# Nanobody recognition of a bacterial acylphosphatase

An arginine projects from a β-strand of an acylphosphatase from Alphaproteobacteria, with an aspartate on one side and an isoleucine on the other. This strand, its neighbor and a nearby helix formed the site for a nanobody. All complexes described here were modeled, and the binding outcomes were predicted from them rather than measured.

Target sequence: MSDQTTAMIVNVTGRVQGVGFRAWTKSEAEARGLSGWVRNEPDGSVSALIEGPGAQVATMLKALEKGPRAARVKDVRAIAGAETETPGFRVLEEG

Starting nanobody, numbered sequentially along the chain: EVQLVESGGGLVQPGGSLTLSCAASGFTFGKVAFAWYRQAPGKKRELVAGIDSYGYQQYMDSVKGRFTISRDNAKNSVYLQMNSLRAEDTAVYYCAAFVYYSTVLKQYWGQGTLVTVSS

In silico complex, binder last:
């Protein structure tokens, strides 16, 4: 089944900063071959761009609902994102 | 089956306004985000604006301040208010829906509605 590239910007709320969330997100995204970025937001949430085959994006969104062991995810929101021209997954400085 | 039907396209003068509508039917379970994309002749389709399941909005820089996306969940509809239109906004505009839950992400597209901005 040919899978089209999907790009989603996600925002994760809860106890999600200071718990290794960004490093965990990078690792999980790389394991799925996804491109994008992750960063802490000033409001305490974590935002990410998740881009790749739709099936893998879906499993990544599911993984974000749980997060790493130290996290307590309250909610994951997603909105359409612009496709990146840059492959790979990066941790960004706080926005 | 999920269907998205755009309407509201047409010919408009530069500086004018137009409201696009997208009626969704055959709705499925899960969180749903909507977006408007556009495609001008000879160019790749580009994101214009998005709205998530909670109503938070995002816009591309080229349309920020001129376009407003909104949704009416009771009517299963999403809208794009386009003000201060320019020739560069001429394109076919597509409504998209992103339905995600568990291990499935499904992406649905409308047929498109043509917007022409010309004197």
């Amino acid at each position: 089944m040919s899978d089209q590239t999907t790009a989603m910007i996600v925002n994760v709320t809860g106890r999600v900063q200071g718990v290794g969330f960004r490093a965990w997100t990078k690792s999980e995204a790389e394991a799925r071959g996804l491109s994008g970025w992750v960063r802490n937001e000033p409001d305490g949430s974590v935002s990410a761009l998740i881009e790749g085959p739709g099936a893998q994006v879906a499993t990544m969104l599911k993984a974000l609902e749980k997060g790493p062991r130290a996290a307590r995810v309250k909610d994951v929101r997603a909105i359409a994102g612009a496709e990146t021209e840059t492959p790979g997954f990066r941790v960004l400085e706080e926005g | 089956e999920v269907q998205l039907v755009e309407s509201g396209g047409g010919l408009v003068q530069p500086g004018g306004s137009l409201t696009l509508s997208c009626a969704a039917s055959g709705f499925t379970f899960g969180k749903v985000a909507f977006a408007w994309y556009r495609q001008a002749p000879g160019k790749k389709r580009e994101l214009v604006a998005g709205i998530d399941s909670y109503g938070y909005q995002q816009y591309m820089d080229s349309v920020k301040g001129r376009f407003t996306i909104s949704r009416d969940n009771a009517k299963n509809s999403v809208y794009l208010q386009m003000n201060s239109l320019r020739a560069e906004d001429t394109a076919v505009y597509y409504c998209a829906a992103f339905v995600y839950y568990s291990t499935v992400l499904k992406q649905y597209w409308g047929q498109g509605t043509l917007v022409t901005v010309s004197s």

Each mutant was built on the current lead, initially the starting nanobody, and its mutations were carried forward only if it ranked better.

## 1. K31S and F98L

In the binder's CDR1, K31 formed a salt bridge with target D75 and a hydrogen bond to the V76 backbone, while F98 in CDR3 lay against target M8 and A80. The double mutant ranked worse. It could not be placed reliably on the target, and the loss of either set of contacts may have been responsible.

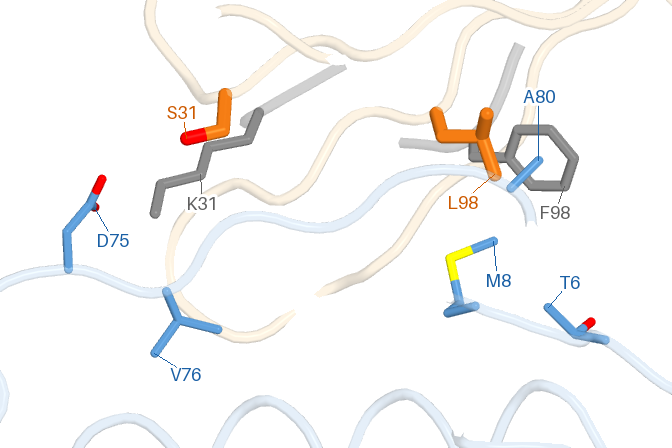
K31S and F98L are shown with target T6, M8, D75, V76 and A80, with old side chains gray, new ones orange and target residues blue. Each close-up shows one of several predicted models, with close polar atoms joined by dashes; the discussion ignores those that don't recur across predictions.

## 2. G50P and Q58D

In CDR2, G50 grazed target I79, and Q58 lightly touched I9, I79 and A80. The calculation disfavored the pair of mutations. P50 rested against target I79 and A80, but D58 kept no stable contact. Proline may have strained the backbone, or aspartate may have suited this nonpolar patch poorly.

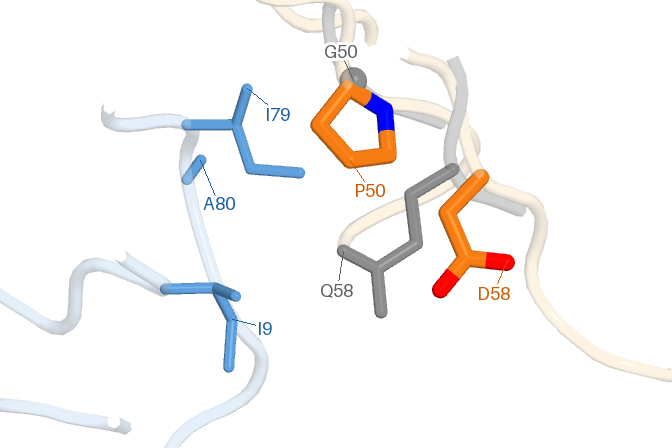
G50P and Q58D are shown with target I9, I79 and A80.

## 3. G50N

The same glycine, at the edge of target I79, was changed alone to asparagine. This was predicted to be strongly deleterious. No dependable binding geometry emerged. Together with the proline mutant, the result suggested little room for a side chain here.

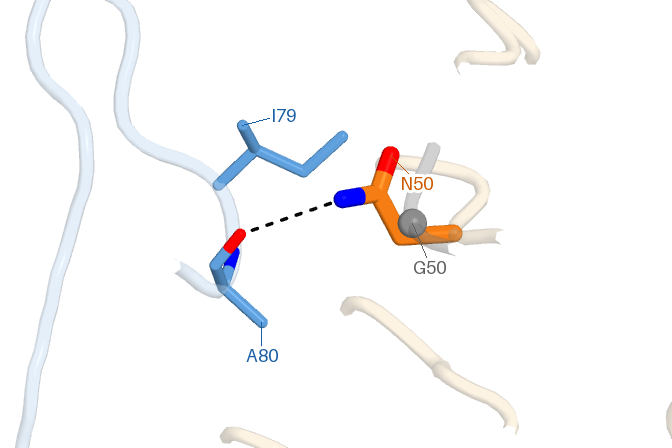
G50N is shown beside target I79 and A80.

## 4. K31W

Tryptophan replaced the lysine that bonded to target D75 and V76. The mutation was predicted to be neutral. W31 lay against target M8 and A78, so nonpolar contact apparently compensated for the lost polar bonds.

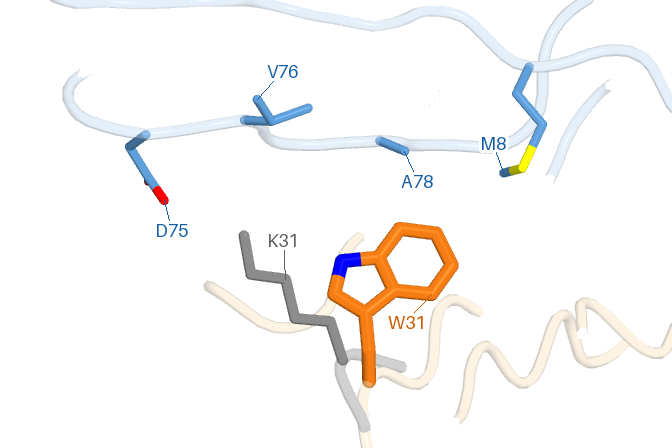
K31W is shown with target M8, D75, V76 and A78.

## 5. D52W

D52 in CDR2 formed a salt bridge with target R77 and rested against I79. Its replacement by tryptophan ranked far worse. The model gave no reliable complex, plausibly because a bulky ring both removed the complementary charge and crowded the strand.

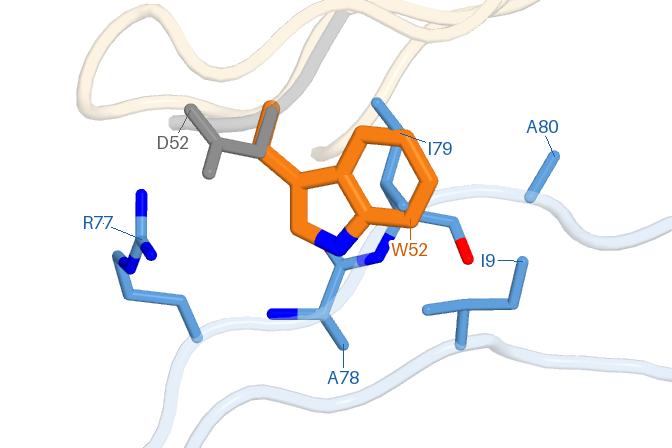
D52W, laid onto the earlier design's pose, is shown with target I9, R77, A78, I79 and A80.

## 6. Y56G and S102G

Y56 in CDR2 brushed target R77 and I79, and S102 in CDR3 brushed K62. Removing both side chains left the ranking about the same. G56 stayed marginally in touch with target I79, while G102 had no lasting partner, suggesting that the original contacts contributed little.

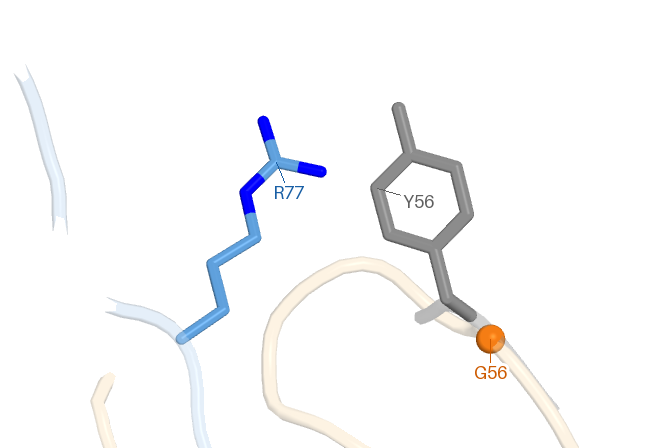
Y56G is shown beside target R77.

## 7. Q57W

Q57 in CDR2 made only glancing contact with target I79. Tryptophan here was computed to be neutral. The ring likewise only skimmed I79, so its extra surface probably went unused. Binder Q58 gained a hydrogen bond to the target A80 backbone without evident benefit.

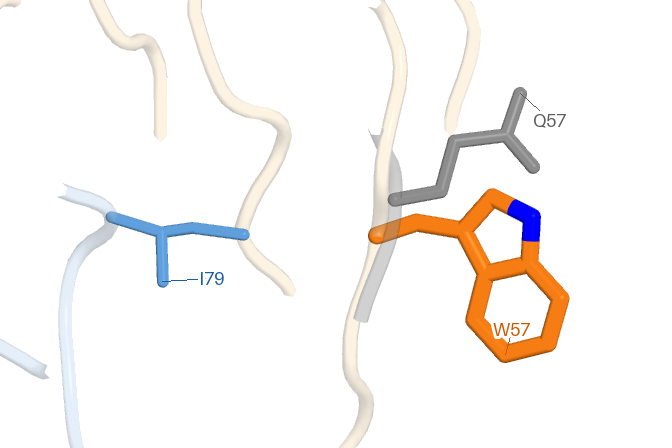
Q57W is shown beside target I79.

## 8. I51E

I51 in CDR2 scarcely reached target I79. Glutamate in its place was strongly disfavored by the calculation, and the binder's position became uncertain. So slight a contact did not explain the loss. This residue usually faces the nanobody core, where a charge could disturb the loop's support.

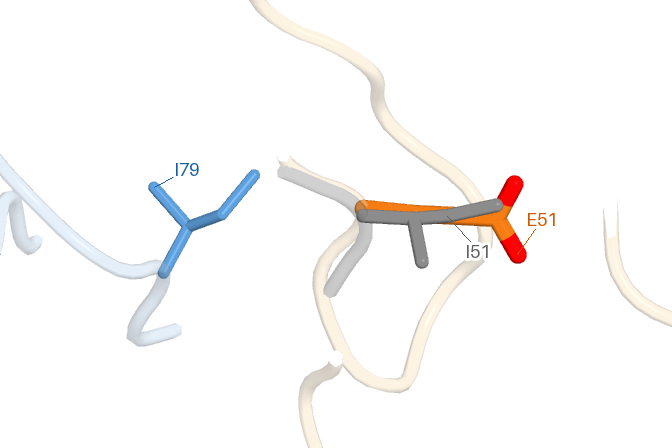
I51E is shown near target I79.

## 9. Y100I

Y100 in CDR3 lay between target L61 on the helix and A78 on the strand. The isoleucine mutant ranked better and became the current lead. I100 retained only the L61 contact. A compact aliphatic group may have fitted against that leucine more easily than a long phenolic side chain.

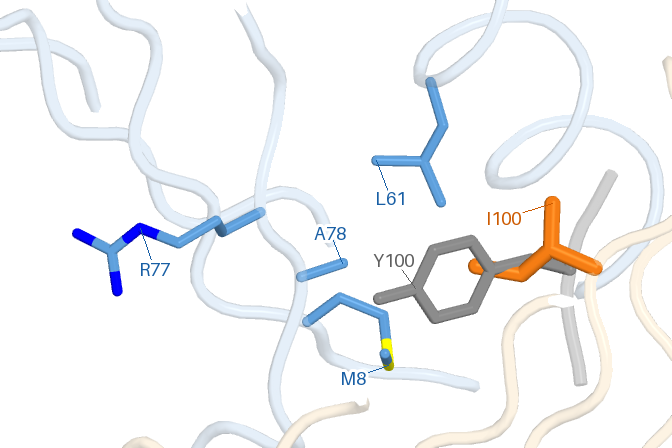
Y100I is shown with target M8, L61, R77 and A78.

## 10. A33V and Q58R

A33 in CDR1 grazed target A78, and Q58 skimmed I9, I79 and A80. The two mutations were predicted to be beneficial and were carried forward. V33 settled against target M8 and I79, and R58 against I9 and I79. Binder L105 shifted from target A58 to G54, while binder Y54 and F98 lost contact with D75 and A80, respectively. Fuller coverage of I79 by valine and the arginine's aliphatic stem may have helped, though neither mutation was tested alone.

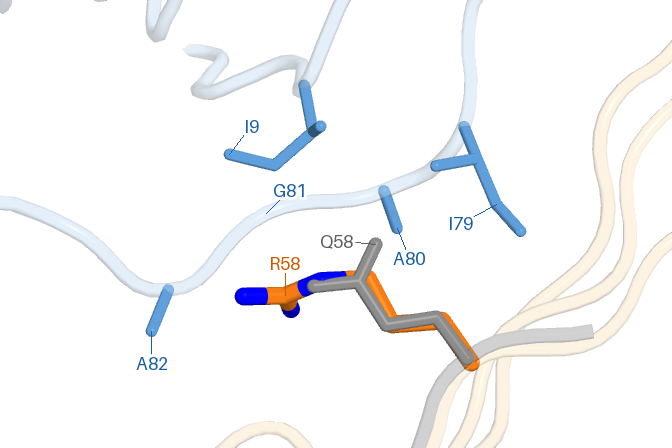
Q58R is shown with target I9, I79, A80, G81 and A82.

## 11. V99L and T103D

In CDR3, V99 had no persistent target contact, and T103 rested on target T59. The mutant ranked level with the current lead. L99 still found no partner and D103 kept the T59 contact, while binder Y56 moved from target R77 to I79. The mutated positions seemed peripheral enough to tolerate these changes.

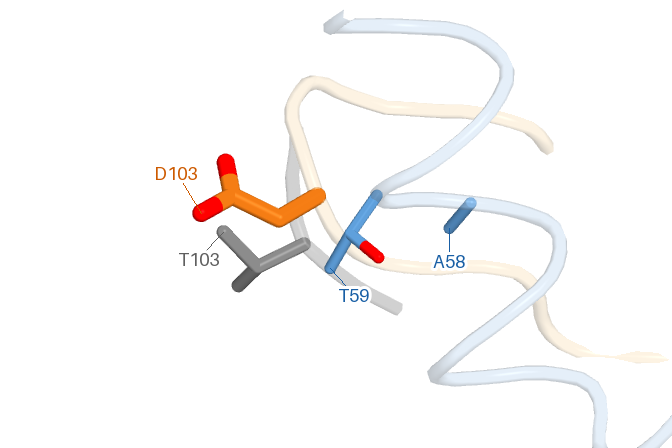
T103D is shown with target A58 and T59.

## 12. V104D and Q107L

Farther along CDR3, V104 brushed target A58, and Q107 hydrogen-bonded to T6. The combination was predicted to be neutral. D104 lay against target A55 and bonded to its backbone, whereas L107 only grazed Q4 and T6. Binder F98 regained target A80, and L105 formed a backbone-to-backbone hydrogen bond with target G54. Gains and losses may have canceled.

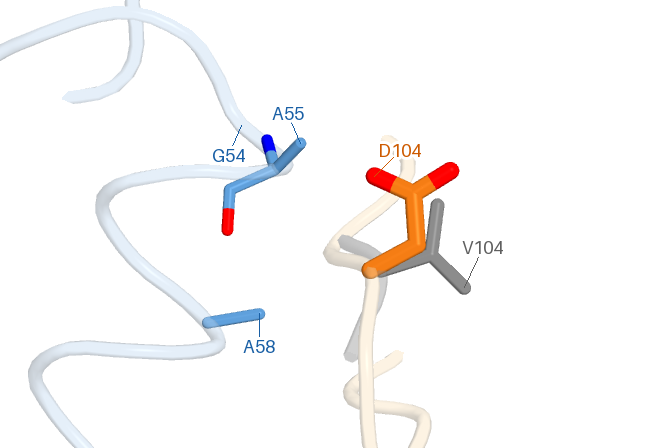
V104D is shown with target G54, A55 and A58.

## 13. D52T and F98V

In the current lead, D52 rested against target I79 and F98 against T6. Mutating both was computed to be highly unfavorable. T52 kept I79 and V98 met T6 and M8, but binder V33 lost target M8 and I100 lost L61. Framework Y37 bonded to the target G81 backbone, and K44 formed a salt bridge with target E85. The binder had apparently shifted at the expense of its nonpolar contacts, through either mutation or both.

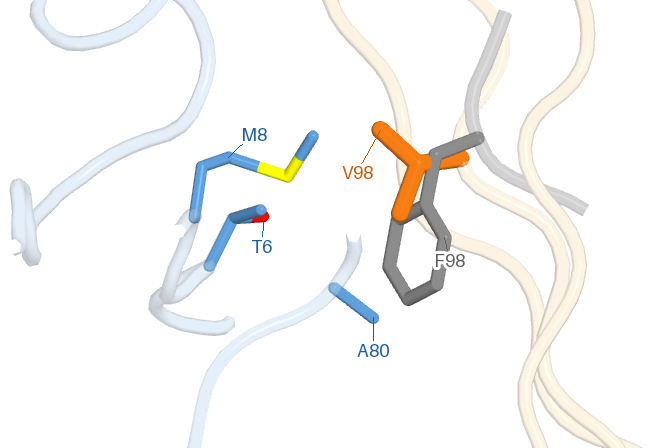
F98V is shown with target T6, M8 and A80.

## 14. Y56G and V104T

Binder Y56 now lay against target R77 and hydrogen-bonded to it, while V104 grazed A58. The calculation favored this mutant, which became the current lead. G56 only brushed target I79, T104 skimmed G54, A55 and A58, and binder V33 lost target M8. These contacts did not explain the gain. Y56G had earlier been part of a neutral pair, but the different background prevented crediting V104T alone.

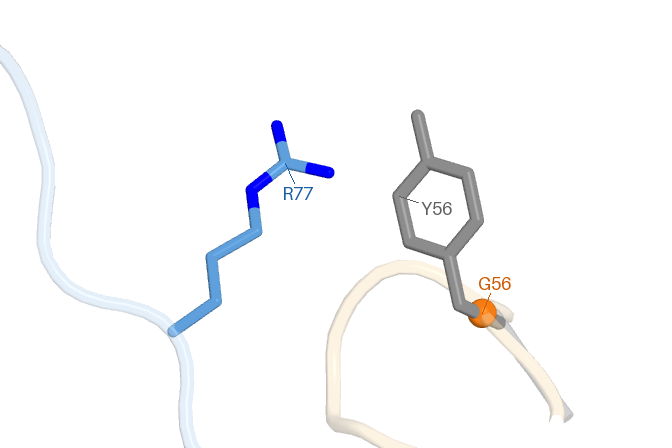
Y56G is shown with target R77.

## 15. D52M

Methionine replaced the aspartate lying against target I79. The mutant ranked far worse, even though M52 spread across target R77, A78 and I79 and binder V33 reached A80. Every mutant lacking D52 had fared badly, suggesting that a short, acidic side chain near R77 mattered even when no salt bridge was modeled.

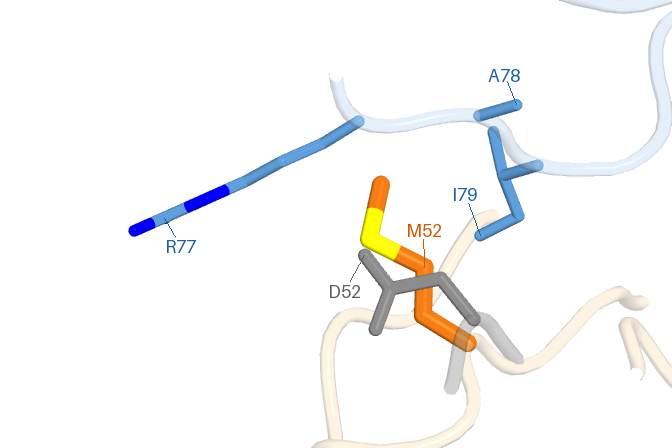
D52M is shown with target R77, A78 and I79.

## 16. Y54R and Q57T

In CDR2, Y54 leaned on target R77, and Q57 grazed I79. The pair of mutations was predicted to be neutral. R54 formed a salt bridge with target D75 but lay against the like-charged R77, so attraction and repulsion may have balanced. T57 stayed marginal, and binder D52 recovered its salt bridge to R77.

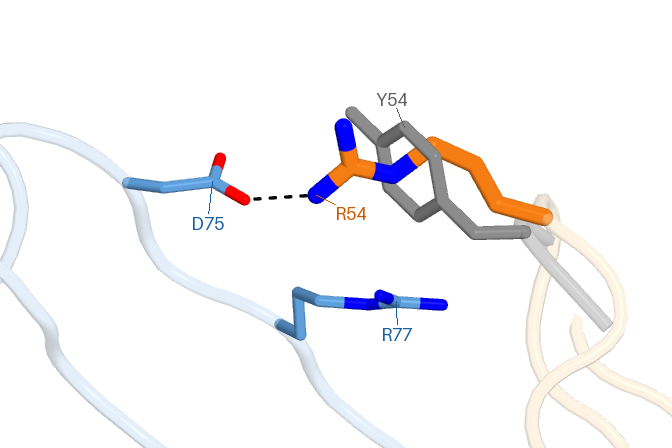
Y54R is shown with target D75 and R77.

## What the predictions favored

The best design was mutant 14, carrying A33V, Y56G, Q58R, Y100I and V104T. It ranked far better than the starting nanobody, and its interface was modeled with confidence.

Final sequence: EVQLVESGGGLVQPGGSLTLSCAASGFTFGKVVFAWYRQAPGKKRELVAGIDSYGGQRYMDSVKGRFTISRDNAKNSVYLQMNSLRAEDTAVYYCAAFVIYSTTLKQYWGQGTLVTVSS

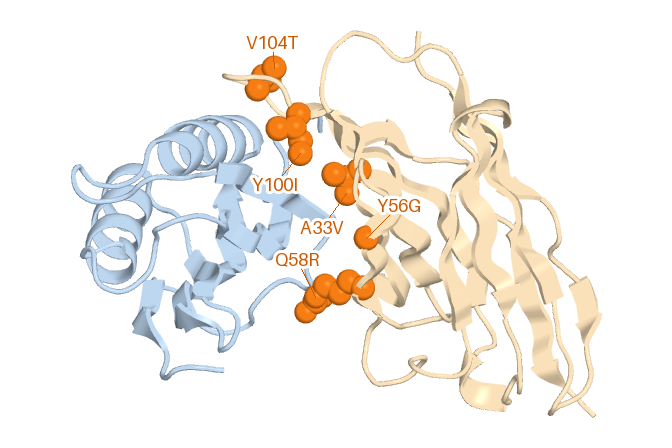
The final complex is shown with the target pale blue, the binder pale orange and the side chains that differ from the start as orange spheres.

The predictions favored a binder that covered the target's nonpolar strand surface. Binder V33, D52 and R58 converged on target I79, with R58 also reaching I9. Framework L47 covered target A80 and G81, and the aromatic F98 covered T6 and M8. At the helix, aliphatic side chains served well, with I100 on target L61 and L105 on G54, V57 and the nearby T6. At the edges, binder Y54 lay against target R77, and Q107 hydrogen-bonded to T6 and the T5 backbone, although both could be replaced in neutral double mutants.

The clearest predicted preference was for keeping glycine, isoleucine and aspartate at binder positions 50–52. The calculations argued against a side chain at 50, an acidic residue at 51 and an uncharged replacement at 52. Shrinking F98 was also suspect, though it was tested only alongside other mutations. Additional contacts alone did not reliably improve predicted binding.